User: The target is a DUF3558 domain-containing protein from Streptomyces, and the binder is a helical minibinder of 75 residues.

Target sequence: MQGLPRGRARSAWAAAIGAALLVASVSACSSSEPEREYATPKELCGAEVSATSLEPLLPPGKKIAVKPASAVGVKRCRLEVDGKVVFSTSVEKLGADTSARDVATSAIGVDPNDAGADNGRFIYSKTGAVGRVECPKTAGADSSFWVTARVSGDADAADMRRFIKEYATAAAGSGACAEG

Starting binder: MLFEELKKMVKEAETKQTYKFQLEFVEQVKKEKKKVKNKKEYLKLKKLARQFVEVLEMKNNPYADEVVELLMKIL

The two are predicted to dock like this:
């Protein structure tokens, strides 16, 4: 009697008296689309971003949380999907002579020799990026302001480049420059 | 070589999740900072600290934010 319990279960499915299974095949009404059951945030801890730029960097999942974090001199924003950190950004005030290569040297997910953009204003990879925030002169001549981004998995480098450029603009508008 | 003990502790962080170990890391960073000679070494030290915190966050360690605060006071 033990000969084919697996075989019986599998072959019996086909003969499961079709009617109920045929009703299940109406699932062609395809409400089973998106693996991403959360809405992509339109704001990262006070900085407005477009869903178009952010969405490609985020994984599928059921719930997302945006969690600000602060430390002396650093503003952080963490995104958690289903309780796991999947994406984070930072805004940092540094000295006026800081380069993107300096920032990348201390950043996770990007290295100083990774791809550059905008005459060395940005450095990016498929896992992270850094960029200079362009502040008006009133922000102080002795400072420079920098943003970083980091994904926990892999992303497309072009998507990361697009995001970090938008985020640098958004950070300027959200008051990063006024902290000087 | 440079920051060898810190590099070892970052690797050990995958399995050592106790608050005591995390405080030992913070103290080691403080100790190593006193040996930093230039900007490049300082930036590498900062990266190691950030790598340690990333391990804590990936493990959902409840003290990750406190460790960040302690490290920022040093760095």
């Amino acid at each position: 009697m033990q000969g084919l319990p697996r075989g019986r279960a599998r072959s019996a499915w086909a003969a499961a008296i079709g009617a109920a299974l045929l009703v299940a095949s109406v699932s062609a009404c395809s409400s089973s689309e998106p693996e991403r059951e959360y809405a992509t945030p339109k704001e990262l801890c006070g900085a407005e971003v477009s869903a178009t730029s952010l969405e490609p960097l985020l994984p599928p999942g059921k719930k997302i949380a945006v969690k600000p974090a602060s430390a002396v001199g650093v503003k952080r924003c963490r995104l958690e999907v289903d309780g796991k950190v999947v994406f984070s950004t930072s805004v940092e005030k540094l000295g006026a002579d800081t380069s993107a290569r300096d920032v990348a040297t201390s950043a996770i997910g990007v290295d100083p020799n990774d791809a550059g953009a905008d005459n060395g204003r940005f450095i990016y990879s498929k896992t992270g990026a850094v960029g200079r925030v362009e502040c008006p002169k009133t922000a102080g001549a002795d400072s420079s302001f920098w943003v970083t981004a980091r994904v926990s998995g892999d992303a497309d480098a072009a998507d990361m480049r697009r995001f970090i450029k938008e985020y640098a603009t958004a950070a300027a508008g959200s008051g990063a420059c006024a902290e000087g | 070589m440079l920051f060898e003990e810190l590099k070892k502790m970052v690797k050990e962080a995958e399995t050592k999740q106790t608050y005591k170990f995390q405080l030992e890391f913070v103290e080691q960073v403080k100790k190593e900072k006193k040996k930093v000679k230039n900007k490049k070494e300082y930036l590498k030290l900062k990266k190691l600290a950030r790598q340690f915190v990333e391990v804590l966050e990936m493990k959902n360690n409840p003290y990750a934010d406190e460790v960040v605060e302690l490290l920022m006071k040093i760095l």

What does the site look like?

Advisor: The target's strands present nonpolar Ala71 and Val74, basic Arg76, Arg78 and Arg150, and acidic Glu92. A helix supplies Asp102, Thr105 and Ser106, followed by a loop bearing Ile108 and Asp111. The binder meets this surface with helices 3 and 4. All structures and binding effects here, however plausible, are computed rather than measured.

User: Call the best design so far the parent sequence, and start each round from it. Suppose M58Q is introduced into binder helix 3, where Met58 just grazes target Ser152. What happens to predicted binding?

Advisor: It probably weakens sharply. The variant cannot be placed reliably on the target. The position may need a nonpolar side chain, though methionine's faint contact hardly explains so large a loss.

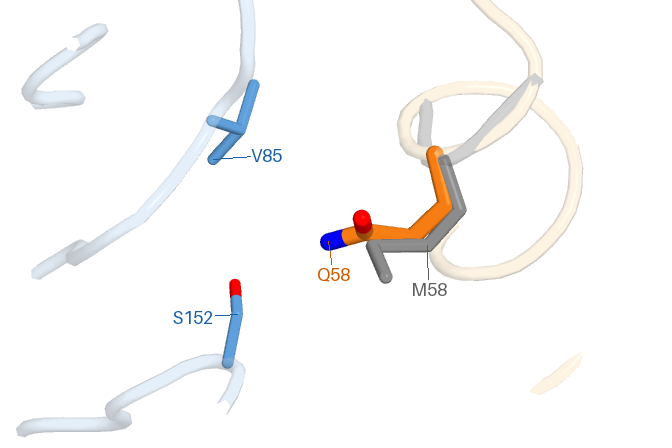
M58Q is overlaid on the parent's pose near target Val85 and Ser152, with the old side chain gray, the new one orange and target residues blue. The close-ups each come from a single predicted structure, whose polar contacts are dashed; the discussion ignores those that don't recur across predictions.

User: Does K47G hurt modelled binding? Binder Lys47, on helix 3, lies against target Ser106 and forms a salt bridge with Asp111.

Advisor: Yes, predicted binding suffers badly, and no dependable pose emerges. Glycine removes the charge and the packing surface, and its flexibility may also loosen the helix.

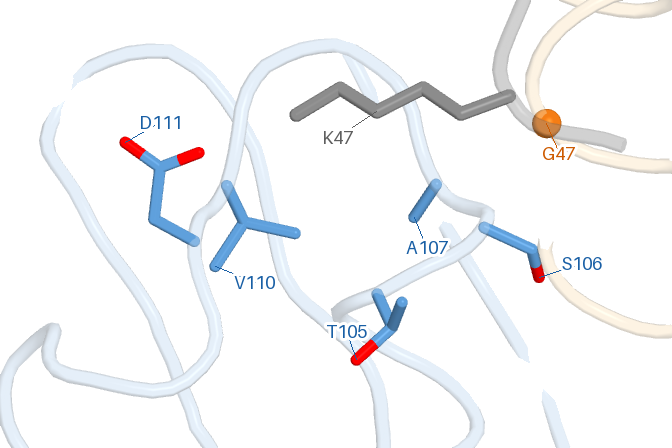
K47G is shown with target Ser106, Ala107 and Asp111.

User: Quick question: with K47T replacing that same partner of Ser106 and Asp111, is the design expected to bind better?

Advisor: No, it is predicted to bind far worse, again without a convincing pose. Threonine is short, neutral and poor at forming helices. Both substitutions suggest that lysine's reach and charge matter, although helix stability could contribute.

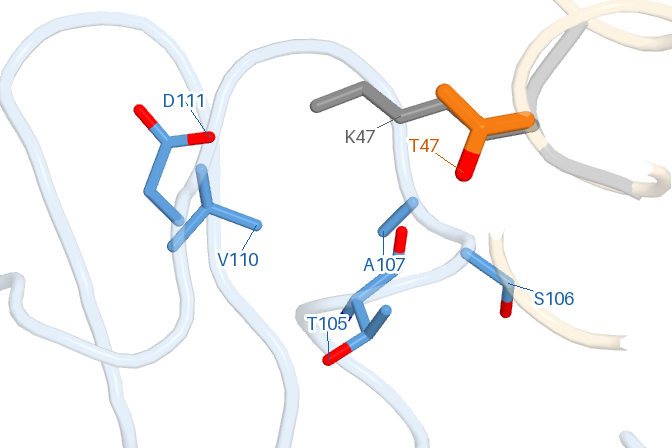
K47T is overlaid on the parent's pose beside target Ser106 and Asp111.

User: Suppose K39Q goes into helix 3, where binder Lys39 rests on target Asp102 and pairs with its charge. What happens?

Advisor: Binding is expected to weaken. Gln39 holds no lasting target contact, and although binder Lys47 gains a hydrogen bond to the backbone of target Val110, that apparently cannot replace the salt bridge.

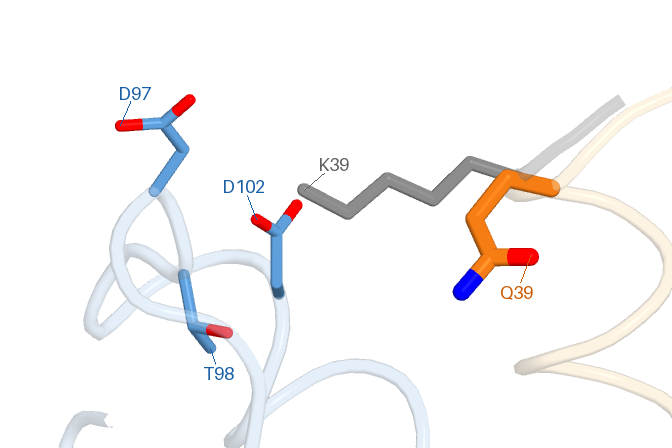
K39Q is shown near target Asp97, Thr98 and Asp102.

User: Does L43H hurt? Leu43, on binder helix 3, nestles against target Asp102, Thr105 and Ser106.

Advisor: Yes, severely, in the prediction, and the binder's placement becomes uncertain. Even polar target residues offer carbon atoms to pack against, and leucine probably fits them better than a rigid, polar histidine ring.

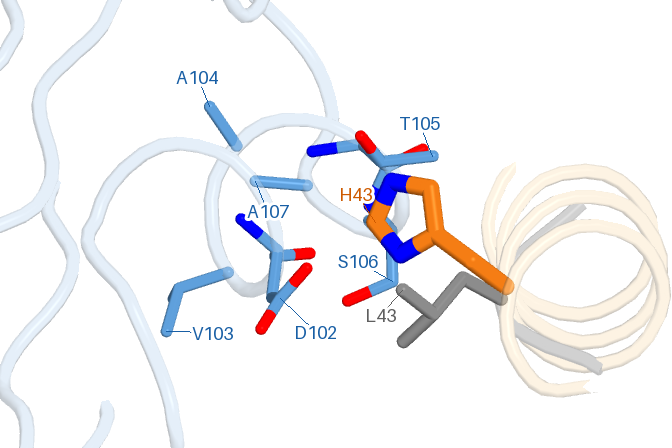
L43H is overlaid on the parent's pose against target Asp102, Thr105 and Ser106.

User: Is the R50L variant predicted to bind better? Arg50, on binder helix 3, forms a salt bridge with target Glu92, hydrogen bonds to the side chain and backbone of Ser106, and leans on Ile108.

Advisor: Yes, predicted binding goes up. Leu50 keeps only the Ile108 contact, while binder Asn60 gains a hydrogen bond to the backbone of target Gly83. Arginine's polar bonds may not repay the cost of stripping water from its charge, whereas leucine is a natural match for isoleucine. R50L joins the parent sequence.

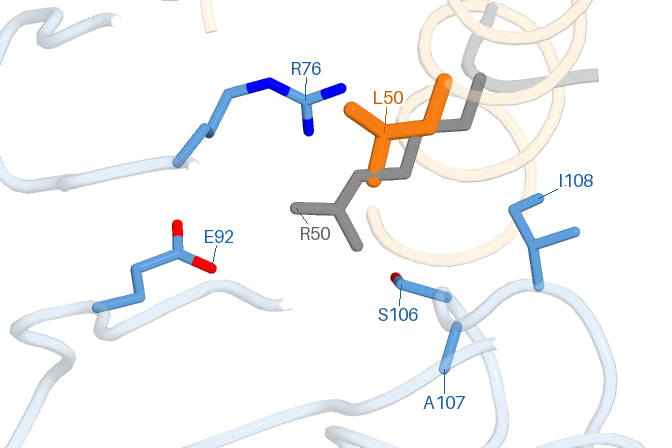
R50L is shown among target Glu92, Ser106 and Ile108.

User: Suppose the next round introduces M58K. Binder Met58 now sits against target Val85 and Ser152. What happens to computed binding?

Advisor: It likely falls steeply, with no trustworthy pose. As with glutamine, a polar end seems unwelcome here, perhaps because nonpolar Val85 offers nothing in exchange for lost water.

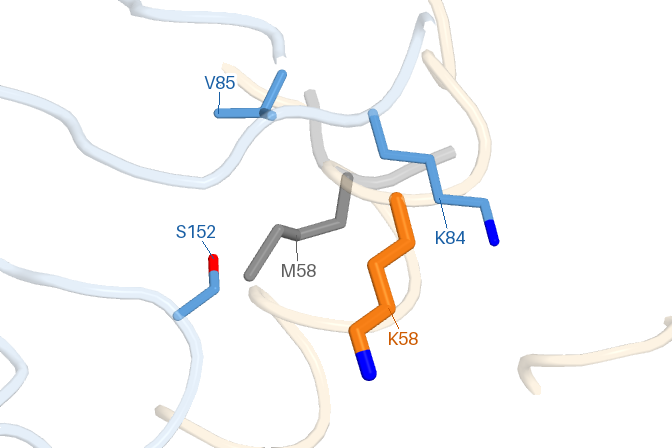
M58K is shown with target Lys84, Val85 and Ser152.

User: Does K46L hurt? Lys46, on binder helix 3, makes a salt bridge with target Glu92 and touches Ser106.

Advisor: Yes, modelled binding is far worse. The binder shifts, bringing Leu46 onto target Val72. Binder Lys47 now pairs with Glu92, while Lys39 and Leu43 lose target Asp102. The original salt bridge probably helps hold the helix in register.

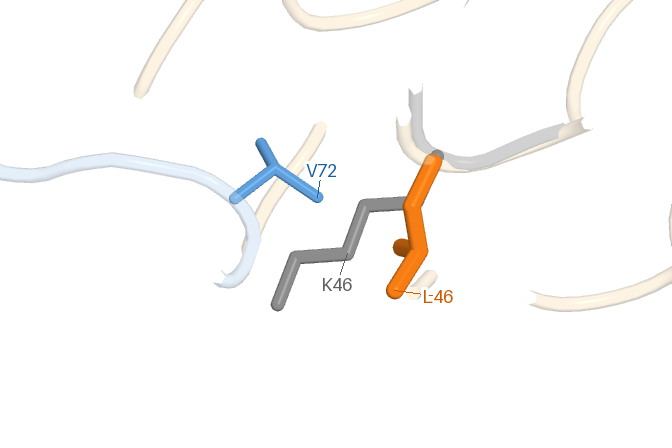
K46L is shown near target Val72, with the parent binder overlaid on the new pose.

User: Does D65Y improve predicted binding? Asp65, on binder helix 4, forms a salt bridge with target Arg78.

Advisor: No, it is expected to bind much worse. Tyr65 merely brushes target Ala69, so the substitution seems to surrender a charge pair without finding a snug place for the ring.

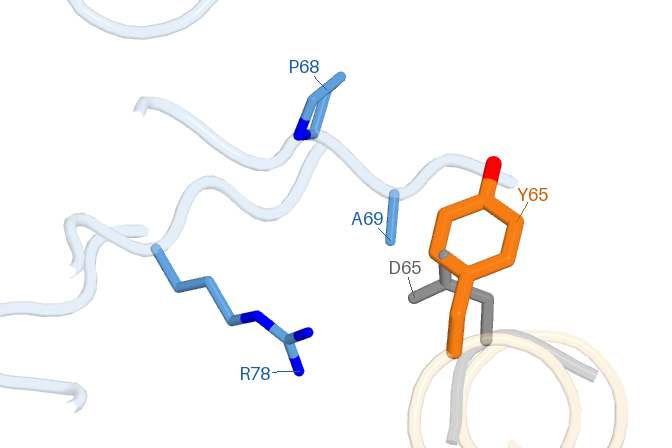
D65Y is shown with target Pro68, Ala69 and Arg78.

User: Suppose M58L replaces the binder methionine lying against target Val85 and Ser152. What happens?

Advisor: Binding is predicted to improve. Leu58 touches those residues only lightly, so contacts alone do not explain the gain. Unlike glutamine and lysine, leucine keeps the position nonpolar, and it may benefit from being less flexible than methionine. The parent sequence is now R50L+M58L.

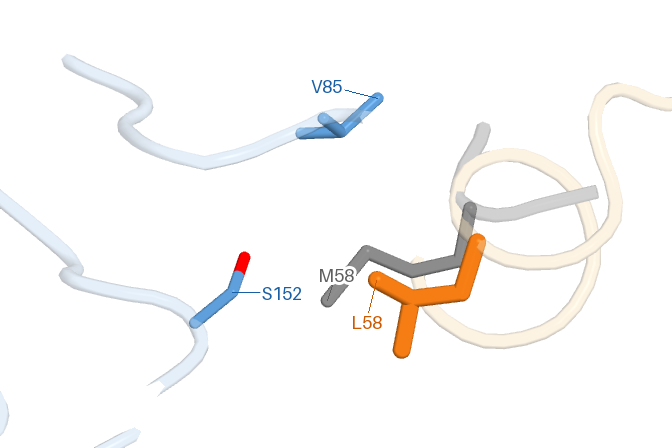
M58L is shown beside target Val85 and Ser152.

User: Does K39R hurt? Binder Lys39 still has its packing and salt bridge with target Asp102.

Advisor: Yes, the predicted loss is large, and no reliable pose remains. Positive charge alone is apparently insufficient. Taken with K39Q, this suggests a need for both lysine's charge and its slim shape, as arginine ends in a broad, flat group.

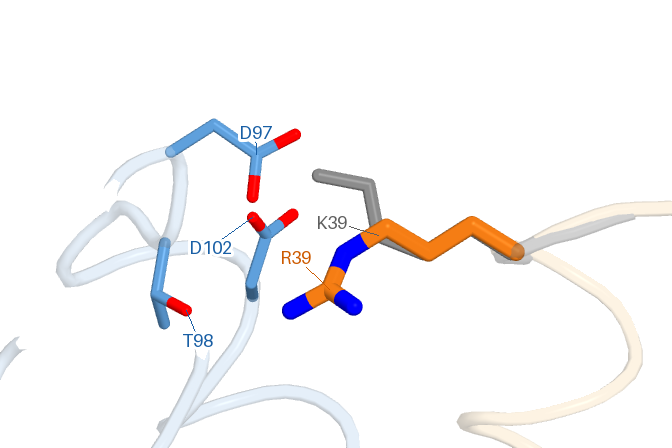
K39R is overlaid on the parent's pose near target Asp97 and Asp102.

User: Quick question: is the E57Q variant expected to bind better? Glu57, on binder helix 3, forms salt bridges with target Arg76 and Arg78 and lies against the latter.

Advisor: No, computed binding is far worse, with no well-defined placement. Glutamine is nearly the same size but neutral, which points to negative charge as what these arginines need.

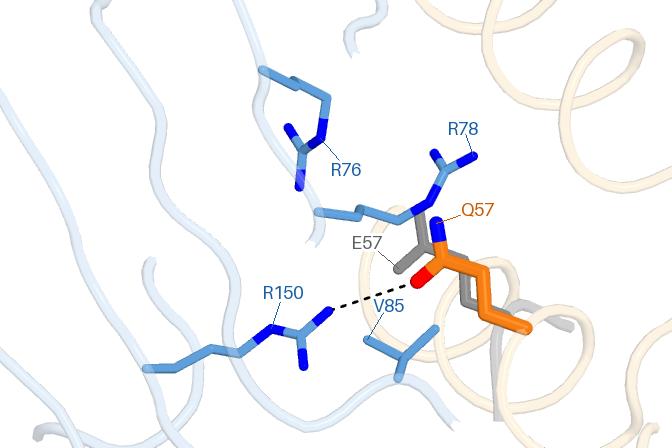
E57Q is shown with target Arg76, Arg78 and Arg150.

User: Suppose V68F is introduced into binder helix 4, where Val68 contacts target Arg76. What happens?

Advisor: Binding is expected to strengthen. Phe68 keeps Arg76 and also reaches target Ala71 and Val74, so the ring plausibly covers nonpolar strand surface that valine is too short to reach. The parent sequence becomes R50L+M58L+V68F.

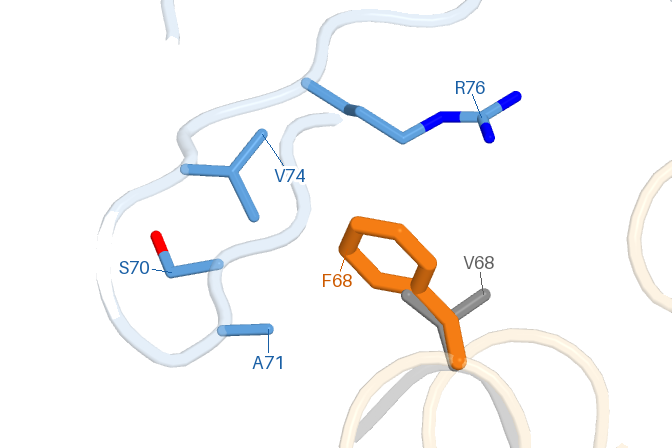
V68F is shown against target Ala71, Val74 and Arg76.

User: Does K46Q hurt? Binder Lys46 still pairs with target Glu92 and rests on Ser106.

Advisor: Yes, predicted binding drops a long way. Gln46 loses the salt bridge and only skims Ser106, and binder Phe68 and Glu69 lose target Ala71. Since neither leucine nor polar glutamine can stand in, the positive charge is probably what counts.

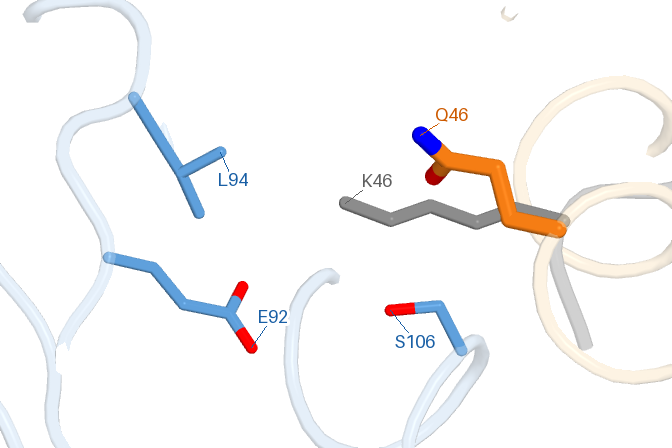
K46Q is shown with target Glu92, Leu94 and Ser106.

User: With L43S, is the design predicted to bind better? Binder Leu43 now lies against target Asp102 and Thr105, and its backbone hydrogen bonds to Ser106.

Advisor: No, it is modelled as binding far worse. The binder moves, with Ser43 meeting target Leu94 and bonding to the backbone of Gly95. New salt bridges form, but binder Lys39 and Lys46 lose theirs to Asp102 and Glu92. Together with L43H, this suggests leucine's nonpolar shape helps seat the helix.

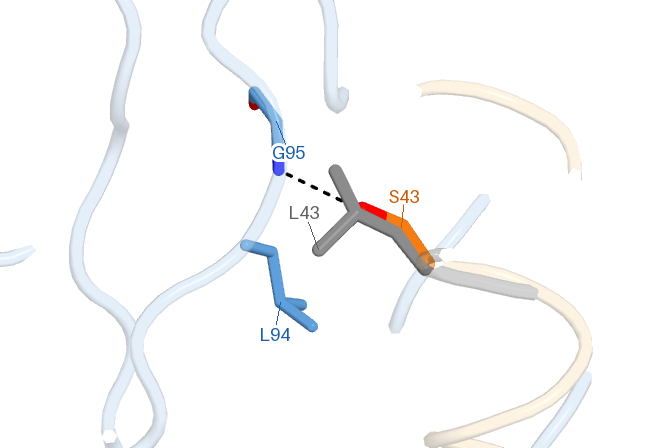
L43S is shown near target Leu94 and Gly95, with the parent binder overlaid on the new pose.

User: Suppose K73A is made in binder helix 4, where Lys73 only grazes target Val72. What happens?

Advisor: Little change is predicted. Ala73 grazes Val72 too, so the long side chain seems dispensable. Binder Lys47 loses a hydrogen bond to the backbone of target Ala107 at no evident cost. The parent sequence stays as it is.

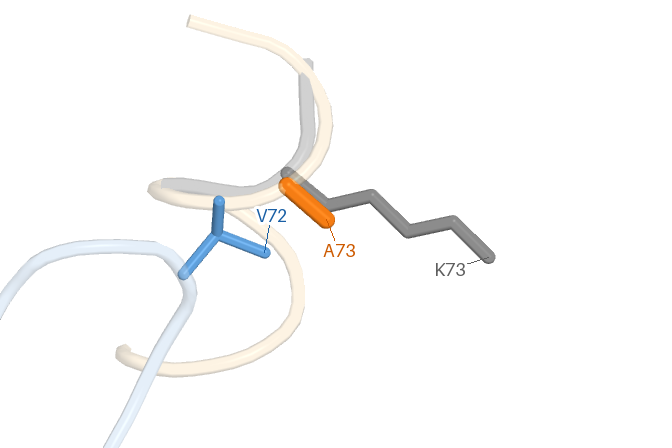
K73A is shown beside target Val72.

User: Does Q22L hurt? Gln22, on binder helix 2, has no persistent contact with the target.

Advisor: No, predicted binding is essentially unchanged. Leu22 does not engage the target either, which likely explains the indifference. The substitution is not carried forward.

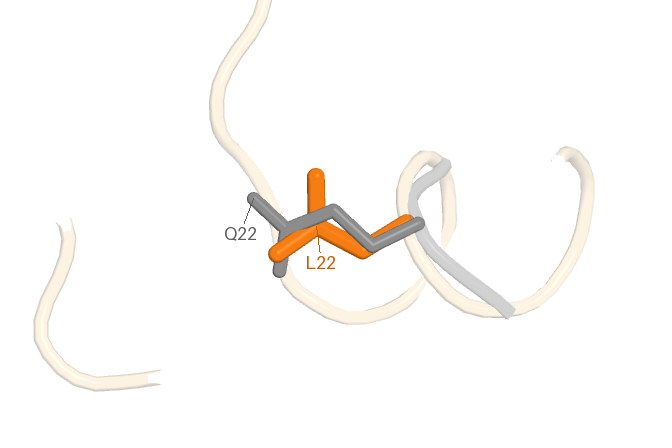
Q22L is shown with no target residue close enough to draw.

User: Which design comes out best overall?

Advisor: R50L+M58L+V68F, which has a confidently modelled interface and is predicted to bind far better than the start.

Final binder: MLFEELKKMVKEAETKQTYKFQLEFVEQVKKEKKKVKNKKEYLKLKKLALQFVEVLELKNNPYADEVFELLMKIL

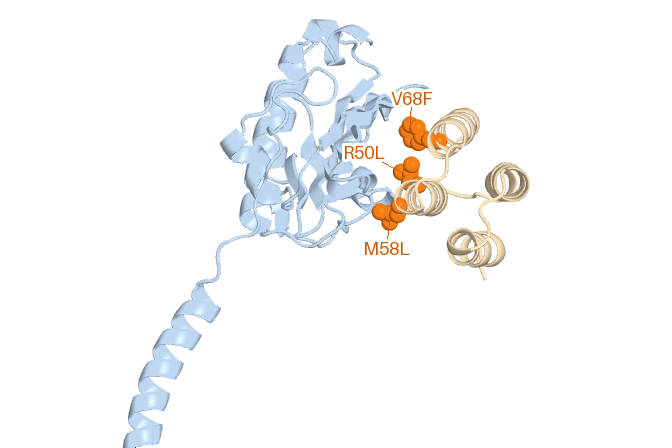
The whole final complex shows the target in pale blue and the binder in pale orange, with Leu50, Leu58 and Phe68 as orange spheres.

User: So what does this target want from a binder?

Advisor: The predictions favor matched charges combined with well-fitted nonpolar side chains. Binder Lys39, Lys46 and Lys47 meet target Asp102, Glu92 and Asp111, respectively. The target's basic patch calls for acids, with binder Glu57 bridging Arg76 and Arg78, and Asp65 also pairing with Arg78.

For packing, they favor binder Leu43 against the target helix, Leu50 on Ile108, Leu58 near Val85, and aromatic Phe68 across Ala71, Val74 and Arg76. Binder Gln51, Glu54, Glu69 and Met72 also contact the target, but their preferences are untested, while positions 22 and 73 tolerate the substitutions tried.

They argue against neutralizing the charges at binder positions 39, 46, 47, 57 and 65, putting polar side chains at 43 or 58, or treating arginine as interchangeable with lysine at 39. Still, each salt bridge needs judging in its own setting: at position 50, the predictions favor simple nonpolar packing over arginine's network of polar bonds.